User: The target is a DNA-binding HxlR family transcriptional regulator from Methanococcus maripaludis.

Target sequence: MILKLINKKHVKEILYLLNSADELYFAEICKNIPEAHNGSINRTLQELYDFKMVSKREEGTTKLSKTFYSISILGMESLKFYELEEKLEEKYCTNGPII

Starting nanobody, numbered sequentially along the chain: QVQLVESGGGLVQAGGSLRLSCAASGFTISDRKMWWYRQAPGKEREWVAAINGRSGDTWYADSVKGRFTISRDNAKNTVYLQMNSLKPEDTAVYYCNVGTLDPRYPGPRYWGQGTQVTVSA

Predicted complex (target, then binder):
């Protein structure tokens, strides 16, 4: 389940973006992924929230509220999968014979 | 140069208290989520606490809830971990941590060198 989710479109970018910040509201996240449709980002954030990879808080009134997202401990620890992938590829995939 | 320096560790009897500090340089902590981890001998590094700056929200591992308090002083660019009611199982090297500083460049997390906490029976 975790590997399936973190491999979905924009998830890596969203998690690293949130890892670099205290929290970001929805429009800030969308601004930093300009190639993505806002609806796609919103659905992806909802999936991450449902899986407990991000937390959210709302601020303001129901008419003018902002939703702020922050990386959770599960979200931060899940970045280790991307780090291991990079390490394995750098060390073994581009250099030398099969061993 | 990004640097995190933990201090305040030492030897304390069970039931005692310590306050750890994590002094940051090379970046400003005010808009960053900051984390504490610990590693006991022969064990994997484990998460202890986290703090958001803007919201003031804090999170704790179940093993430390009610005993530890994470806080920060933005003017000193420093994160703290107040540890009360210490137990021998709290013995570990304590590390602070922050994620990548540039949102456009995923990179490794920054870790301090750690500070040793030893709790005697």
């Amino acid at each position: 389940m975790i590997l399936k989710l973190i491999n979905k479109k924009h998830v890596k970018e969203i998690l690293y973006l949130l890892n670099s910040a205290d929290e970001l509201y929805f429009a800030e996240i969308c601004k930093n992924i300009p190639e993505a449709h806002n609806g796609s980002i919103n659905r992806t954030l909802q999936e991450l929230y449902d899986f407990k990879m991000v937390s959210k808080r709302e601020e303001g009134t129901t008419k003018l509220s902002k939703t702020f997202y922050s990386i959770s401990i599960l979200g931060m620890e899940s970045l280790k999968f991307y780090e291991l992938e990079e390490k394995l590829e750098e060390k073994y995939c581009t250099n030398g014979p099969i061993i | 140069q990004v640097q995190l320096v933990e201090s305040g560790g030492g030897l304390v009897q069970a039931g005692g208290s310590l306050r750890l500090s994590c002094a940051a340089s090379g970046f400003t902590i005010s808009d960053r989520k900051m984390w504490w981890y610990r590693q006991a001998p022969g064990k994997e590094r484990e998460w202890v606490a986290a703090i958001n700056g803007r919201s003031g929200d804090t999170w704790y591992a179940d093993s430390v809830k009610g005993r530890f308090t994470i806080s920060r002083d933005n003017a000193k660019n420093t994160v703290y971990l107040q540890m009360n009611s210490l137990k021998p199982e709290d013995t570990a090297v304590y590390y602070c941590n922050v994620g990548t500083l540039d949102p456009r460049y995923p990179g490794p997390r920054y870790w301090g060198q750690g500070t040793q906490v030893t709790v005697s029976a």

Advisor: All structures and binding outcomes here are computed predictions, not measurements.

User: Suppose the binder's CDR3 is mutated from proline 108 to leucine. What happens to binding?

Advisor: It likely improves. Pro108 has no steady target contact, while leucine brushes the target's Asn19, and the binder's Pro106 gains a backbone hydrogen bond to that residue. Binder Asp31 loses its backbone bond to target Asp22, and binder Pro103 leaves target Leu17. Removing proline may let the loop settle against Asn19. This variant becomes the reference.

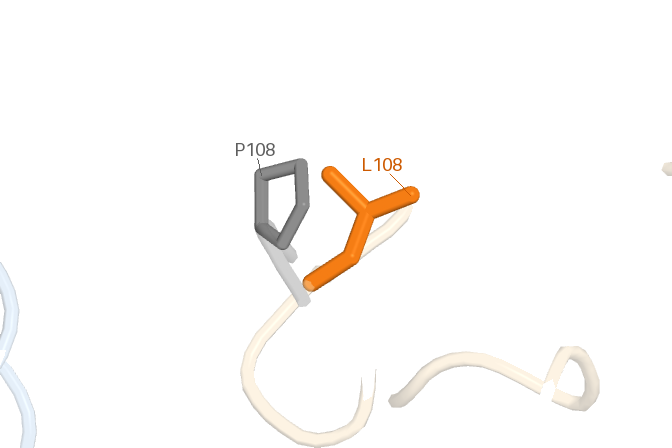
Proline 108 to leucine, with the old side chain gray, the new one orange and no target residue near enough to draw in blue. The close-ups each come from a single predicted structure, whose polar contacts are dashed; the description keeps to bonds found in a majority of the models.

User: What happens to affinity with arginine 54 to glutamate, in CDR2?

Advisor: Predicted affinity falls sharply, and no reliable pose emerges. Arg54 hydrogen-bonds through its backbone to the target's Asp22. Glutamate could offer the same backbone, but it brings negative charge toward the target's Asp22 and Glu23, so repulsion is a plausible cause.

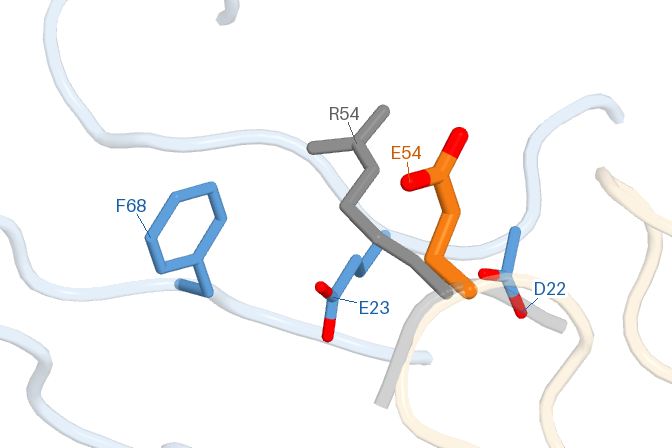
Arginine 54 to glutamate, with target Asp22, Glu23 and Phe68.

User: Which way does glycine 99 to asparagine, in CDR3, shift affinity?

Advisor: Steeply downward, by prediction. Gly99 only grazes the target's Asn19, and the variant has no dependable pose. There may be no room for a side chain here, or the loop may need glycine's backbone freedom.

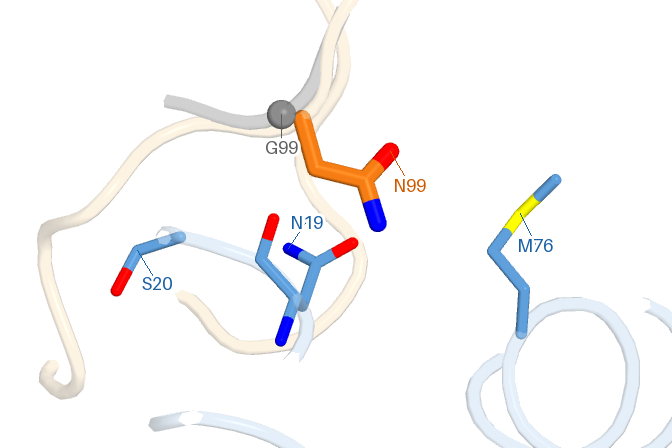
Glycine 99 to asparagine, laid onto the reference pose, with target Asn19, Ser20 and Met76.

User: Is aspartate 31 to arginine, in CDR1, an improvement over the reference?

Advisor: No, it is predicted to be a large step backward, with no convincing pose. Asp31 makes only marginal contact with the target's Asp22, and a positive charge might seem to suit that neighbor. The contacts don't explain the loss.

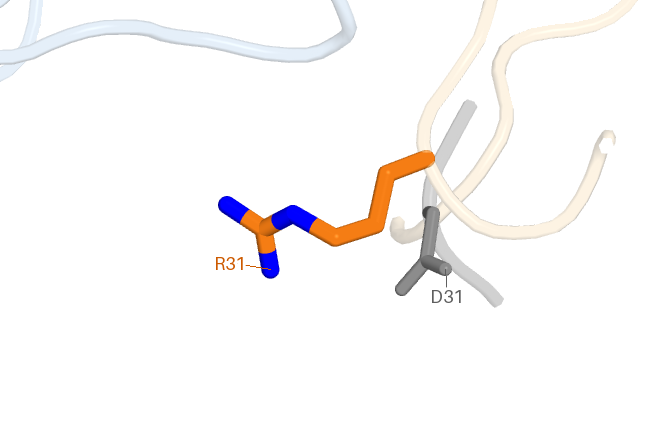
Aspartate 31 to arginine, with no target residue near enough to draw.

User: How does glycine 53 to lysine, in CDR2, affect binding strength?

Advisor: Computed binding strength decreases greatly. Gly53 makes a backbone hydrogen bond to the target's Asp22, whereas the lysine variant cannot be placed with confidence. Its charge complements the acidic surface, so the trouble is more likely bulk or backbone geometry.

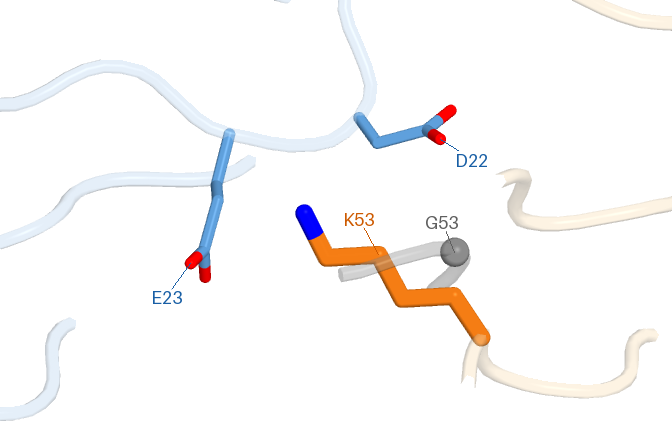
Glycine 53 to lysine, with target Asp22 and Glu23.

User: Suppose the mutation is glycine 53 to glutamate instead. What happens?

Advisor: Binding probably weakens drastically, again without a reliable pose. Since both charges fail, the shared cause seems to be the loss of glycine, which may let this turn bring its backbone right up to the target's Asp22.

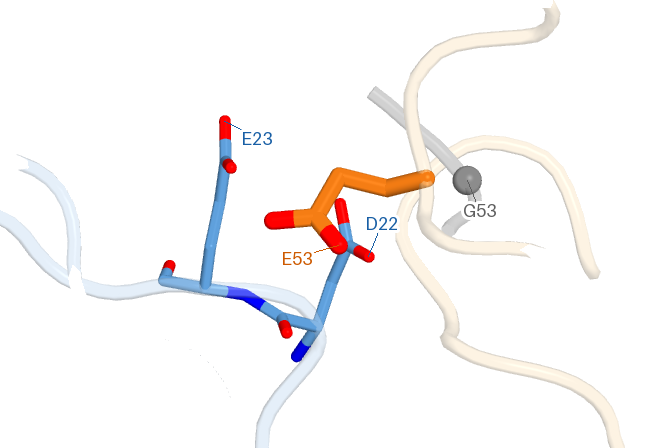
Glycine 53 to glutamate, laid onto the reference pose, with target Asp22 and Glu23.

User: What happens to affinity with the binder's aspartate 57 to asparagine, in CDR2?

Advisor: Predicted affinity rises. Both side chains only skim the target's Arg57, and the binder's Asn52 stops packing against target Asp22, so no new contact accounts for the gain. Shedding a negative charge may help a loop that faces the target's Asp22 and Glu23. The mutation joins Leu108 in the reference.

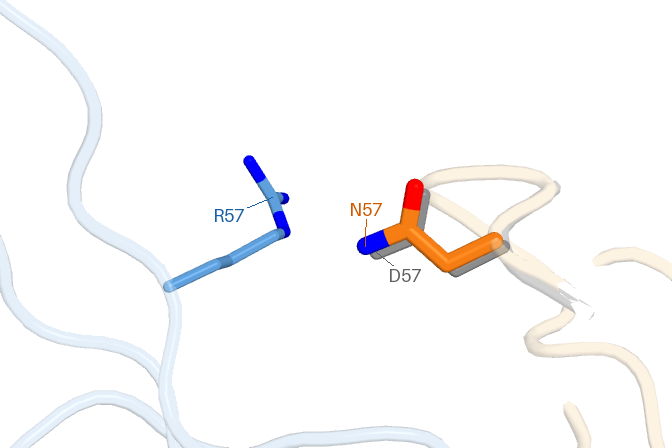
Binder aspartate 57 to asparagine, with target Arg57.

User: In which direction does threonine 100 to glutamine, in CDR3, move affinity?

Advisor: Downward; it likely drops a long way. Thr100 lightly touches the target's Asn19 and Ser20, and with glutamine no trustworthy pose remains. A longer, more flexible side chain may not fit where compact threonine does.

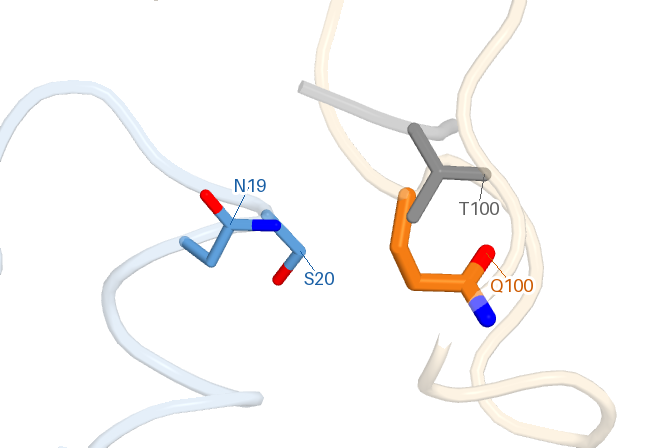
Threonine 100 to glutamine, with target Asn19 and Ser20.

User: Does leucine 101 to phenylalanine, also in CDR3, improve on the reference?

Advisor: Yes, it is a predicted improvement. Neither side chain holds a steady contact with the target, but the binder's Arg32 now packs against target Ala21. The effect looks indirect, perhaps from the ring supporting the neighboring loops. The reference now carries Leu108, Asn57 and Phe101.

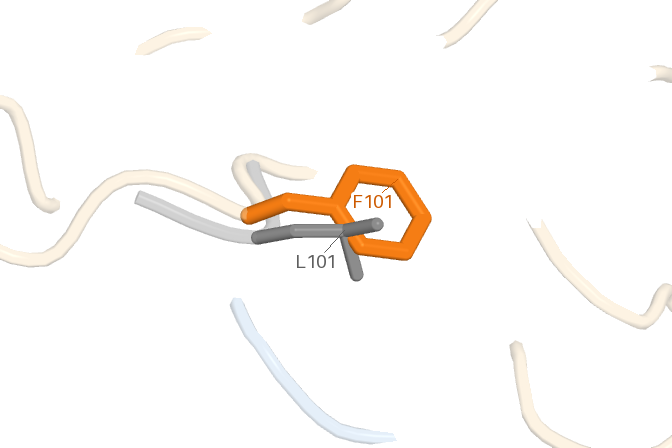
Leucine 101 to phenylalanine, with no target residue near enough to draw.

User: What is the impact of arginine 109 to lysine, in CDR3?

Advisor: Modelled binding strength decreases sharply, and the pose becomes uncertain. Arg109 lies against the target's Met76. Lysine keeps the charge, which suggests that arginine's reach or its flat guanidinium group is what counts.

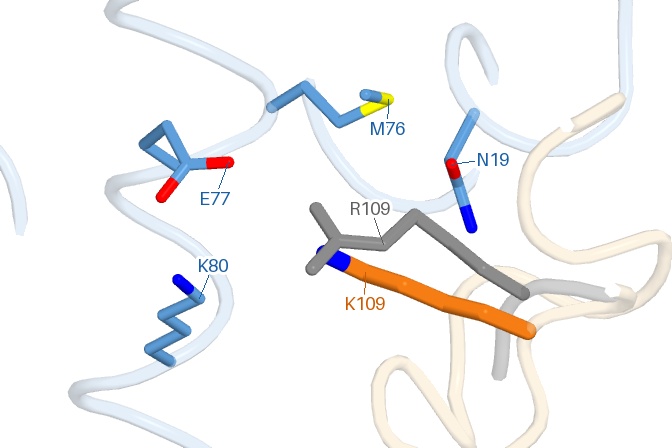
Arginine 109 to lysine, laid onto the reference pose, with target Asn19, Met76, Glu77 and Lys80.

User: Suppose the binder's CDR2 takes serine 55 to glutamate. What happens to binding?

Advisor: It probably weakens a great deal. Serine rests against the target's Arg57, but glutamate makes no steady contact, let alone a salt bridge. Binder Lys33 also loses its hydrogen bond to target Ser70, and binder Trp35 comes off target Ile71 and Ser72. The larger, acidic side chain may be disfavored near the target's Glu23, unsettling the wider interface.

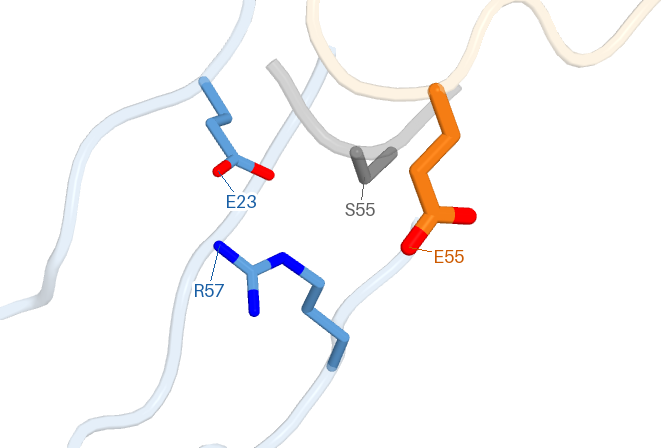
Binder serine 55 to glutamate, with target Glu23 and Arg57.

User: What happens to affinity with proline 106 to valine, in CDR3?

Advisor: Predicted affinity falls. Proline packs on the target's Tyr16 and bonds through its backbone to Asn19. Valine keeps Tyr16 and reaches Leu79 and Glu83, but loses that bond. Elsewhere, binder Asn52 switches its hydrogen bond from target Asp22 to Ser70, and binder Pro103 meets target Ser20, while binder Arg32 leaves target Ala21 and binder Trp35 leaves target Ile71. Proline's hold on the loop shape may be worth more than the extra packing.

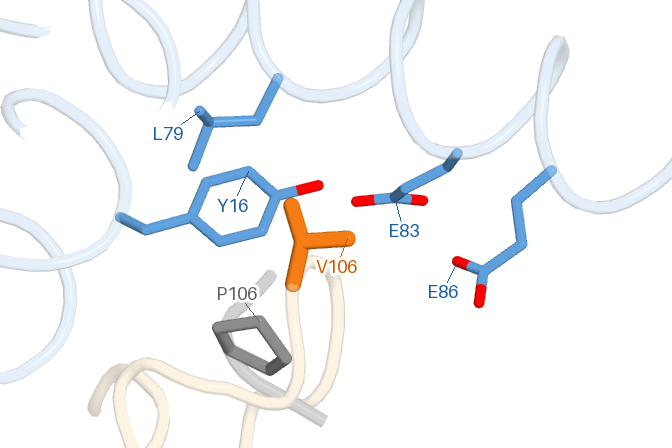
Proline 106 to valine, with target Tyr16, Leu79, Glu83 and Glu86.

User: Which way does asparagine 52 to tyrosine, in CDR2, shift affinity?

Advisor: Far downward, according to the prediction. Asn52 hydrogen-bonds to the target's Asp22, and the tyrosine variant finds no credible pose. The ring is probably too large for this polar spot.

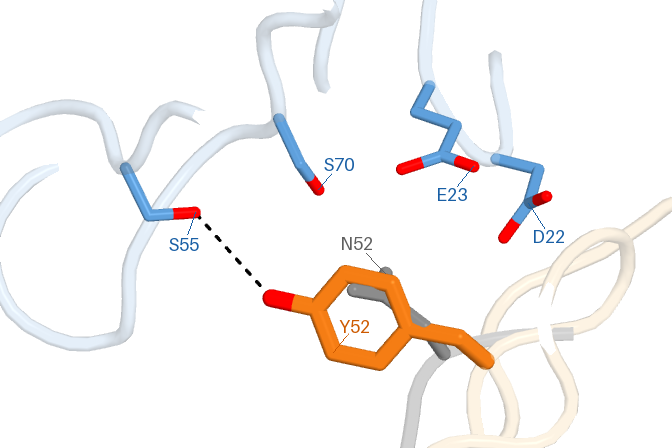
Asparagine 52 to tyrosine, with target Asp22, Glu23, Ser55 and Ser70.

User: Is asparagine 52 to aspartate an improvement over the reference?

Advisor: No, it is a large predicted step backward. Aspartate is about the same size, but replaces the hydrogen bond to target Asp22 with two negative charges close together. Binder Arg32 gains a bond to the target's Asn19 backbone, while binder Lys33 loses target Ser70 and binder Trp35 loses target Ile71. Taken with tyrosine, this suggests a need for a small, neutral hydrogen-bond donor.

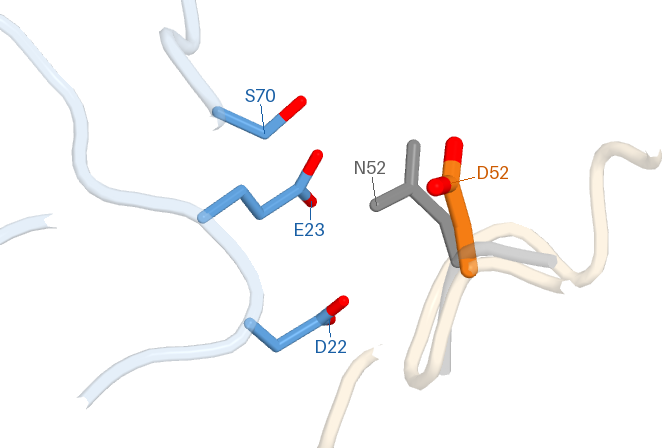
Asparagine 52 to aspartate, with target Asp22, Glu23 and Ser70.

User: How does arginine 32 to tryptophan, in CDR1, affect binding strength?

Advisor: Computed binding strength decreases greatly, and the binder adopts a different pose. Both residues pack against the target's Ser20 and Ala21, but only arginine hydrogen-bonds to the Ser20 backbone. That bond may help fix the binder's orientation.

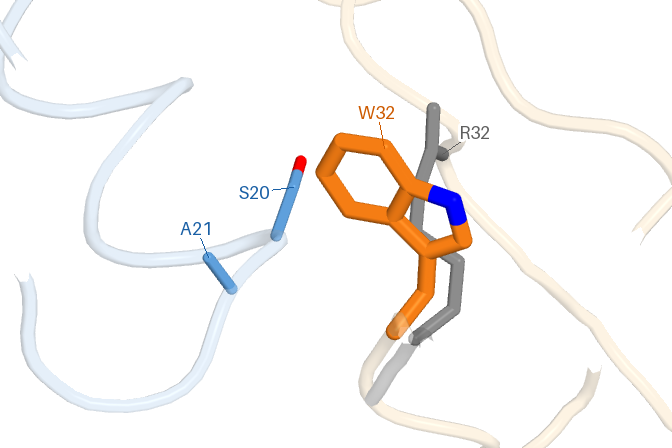
Arginine 32 to tryptophan, with the old binder laid onto the new pose, beside target Ser20 and Ala21.

User: Suppose tryptophan 59 to histidine is introduced in CDR2. What happens?

Advisor: Binding probably weakens. Tryptophan grazes the target's Ser55 and Ser70, while the smaller histidine has no steady contact. Binder Asn52 gains a hydrogen bond to target Ser70, but binder Trp35 loses target Ile71. The larger ring may brace this edge of the interface.

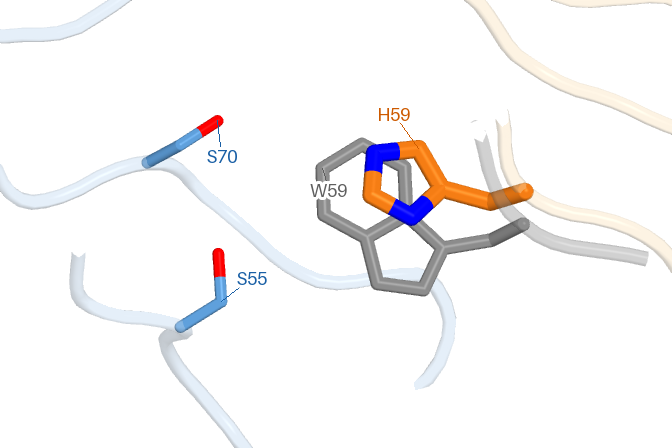
Tryptophan 59 to histidine, with target Ser55 and Ser70.

User: What happens to affinity with glycine 107 to isoleucine, in CDR3?

Advisor: Predicted affinity holds roughly steady. Glycine skims the target's Tyr16 and Asn19, whereas isoleucine packs against Tyr16 and Glu83. Binder Arg32 adds a hydrogen bond to the target's Asn19 backbone, and binder Asn52 adds one to target Ser70. There seems to be room here, but the added contacts bring no clear gain, so the reference keeps glycine.

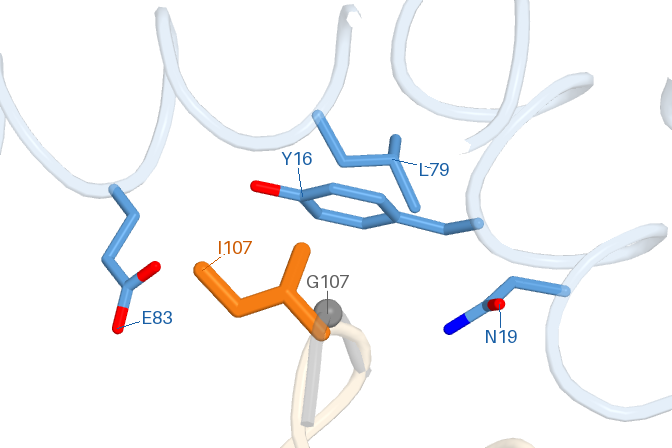
Glycine 107 to isoleucine, with target Tyr16, Asn19, Leu79 and Glu83.

User: In which direction does threonine 100 to leucine, in CDR3, move affinity?

Advisor: Downward; it likely drops steeply. Threonine now packs against the target's Ser20, which leucine hardly reaches. Binder Arg32 also loses its packing on target Ser20 and Ala21, and binder Trp35 leaves target Ser72. Polar glutamine and nonpolar leucine both fare badly, so threonine's short, branched shape or its hydroxyl probably matters.

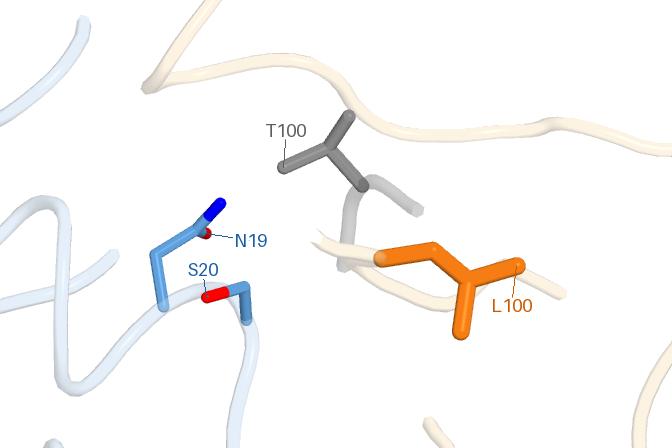
Threonine 100 to leucine, with target Asn19 and Ser20.

User: Which design is best overall?

Advisor: The one combining proline 108 to leucine, aspartate 57 to asparagine and leucine 101 to phenylalanine. It is predicted to bind far better than the start, with a confidently modelled interface.

Final sequence: QVQLVESGGGLVQAGGSLRLSCAASGFTISDRKMWWYRQAPGKEREWVAAINGRSGNTWYADSVKGRFTISRDNAKNTVYLQMNSLKPEDTAVYYCNVGTFDPRYPGLRYWGQGTQVTVSA

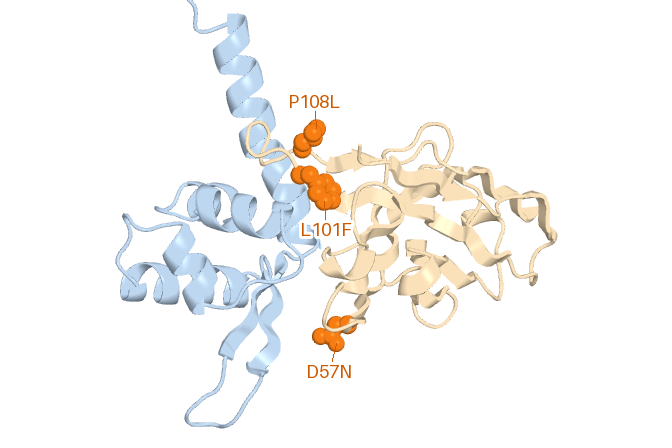
The whole final complex, with the target pale blue, the binder pale orange and the side chains that differ from the start as orange spheres.

User: What does this target want from a binder?

Advisor: The predictions favor a close polar fit along the target's Asn19 to Glu23. The binder's Asn52 and the backbones of Gly53 and Arg54 hydrogen-bond to target Asp22, and Arg54 forms a salt bridge with target Glu23. Binder Arg32 bonds to the target's Ser20 backbone, with compact Thr100 packed alongside. In CDR3, Pro106 rests on target Tyr16, and both it and Leu108 make backbone bonds to target Asn19.

A second patch, the target's Ser70 to Glu77, takes larger side chains. Binder Trp35, Tyr37 and Trp47 cover its Ile73 and Met76 between them, binder Lys33 bonds to target Ser70 and Ile71, and Tyr37 bonds to target Glu77, though no variant tests these four positions. Nearby, the predictions prefer arginine at binder position 109 and tryptophan at 59.

They disfavor acidic residues at binder positions 52 to 55, side chains in place of Gly53 or Gly99, bulkier replacements for Asn52 or Thr100, arginine at 31 and the loss of Pro106. The predicted gains come from positions with little direct contact, so the favored approach is to preserve the hydrogen-bonding core and adjust the loop residues around it.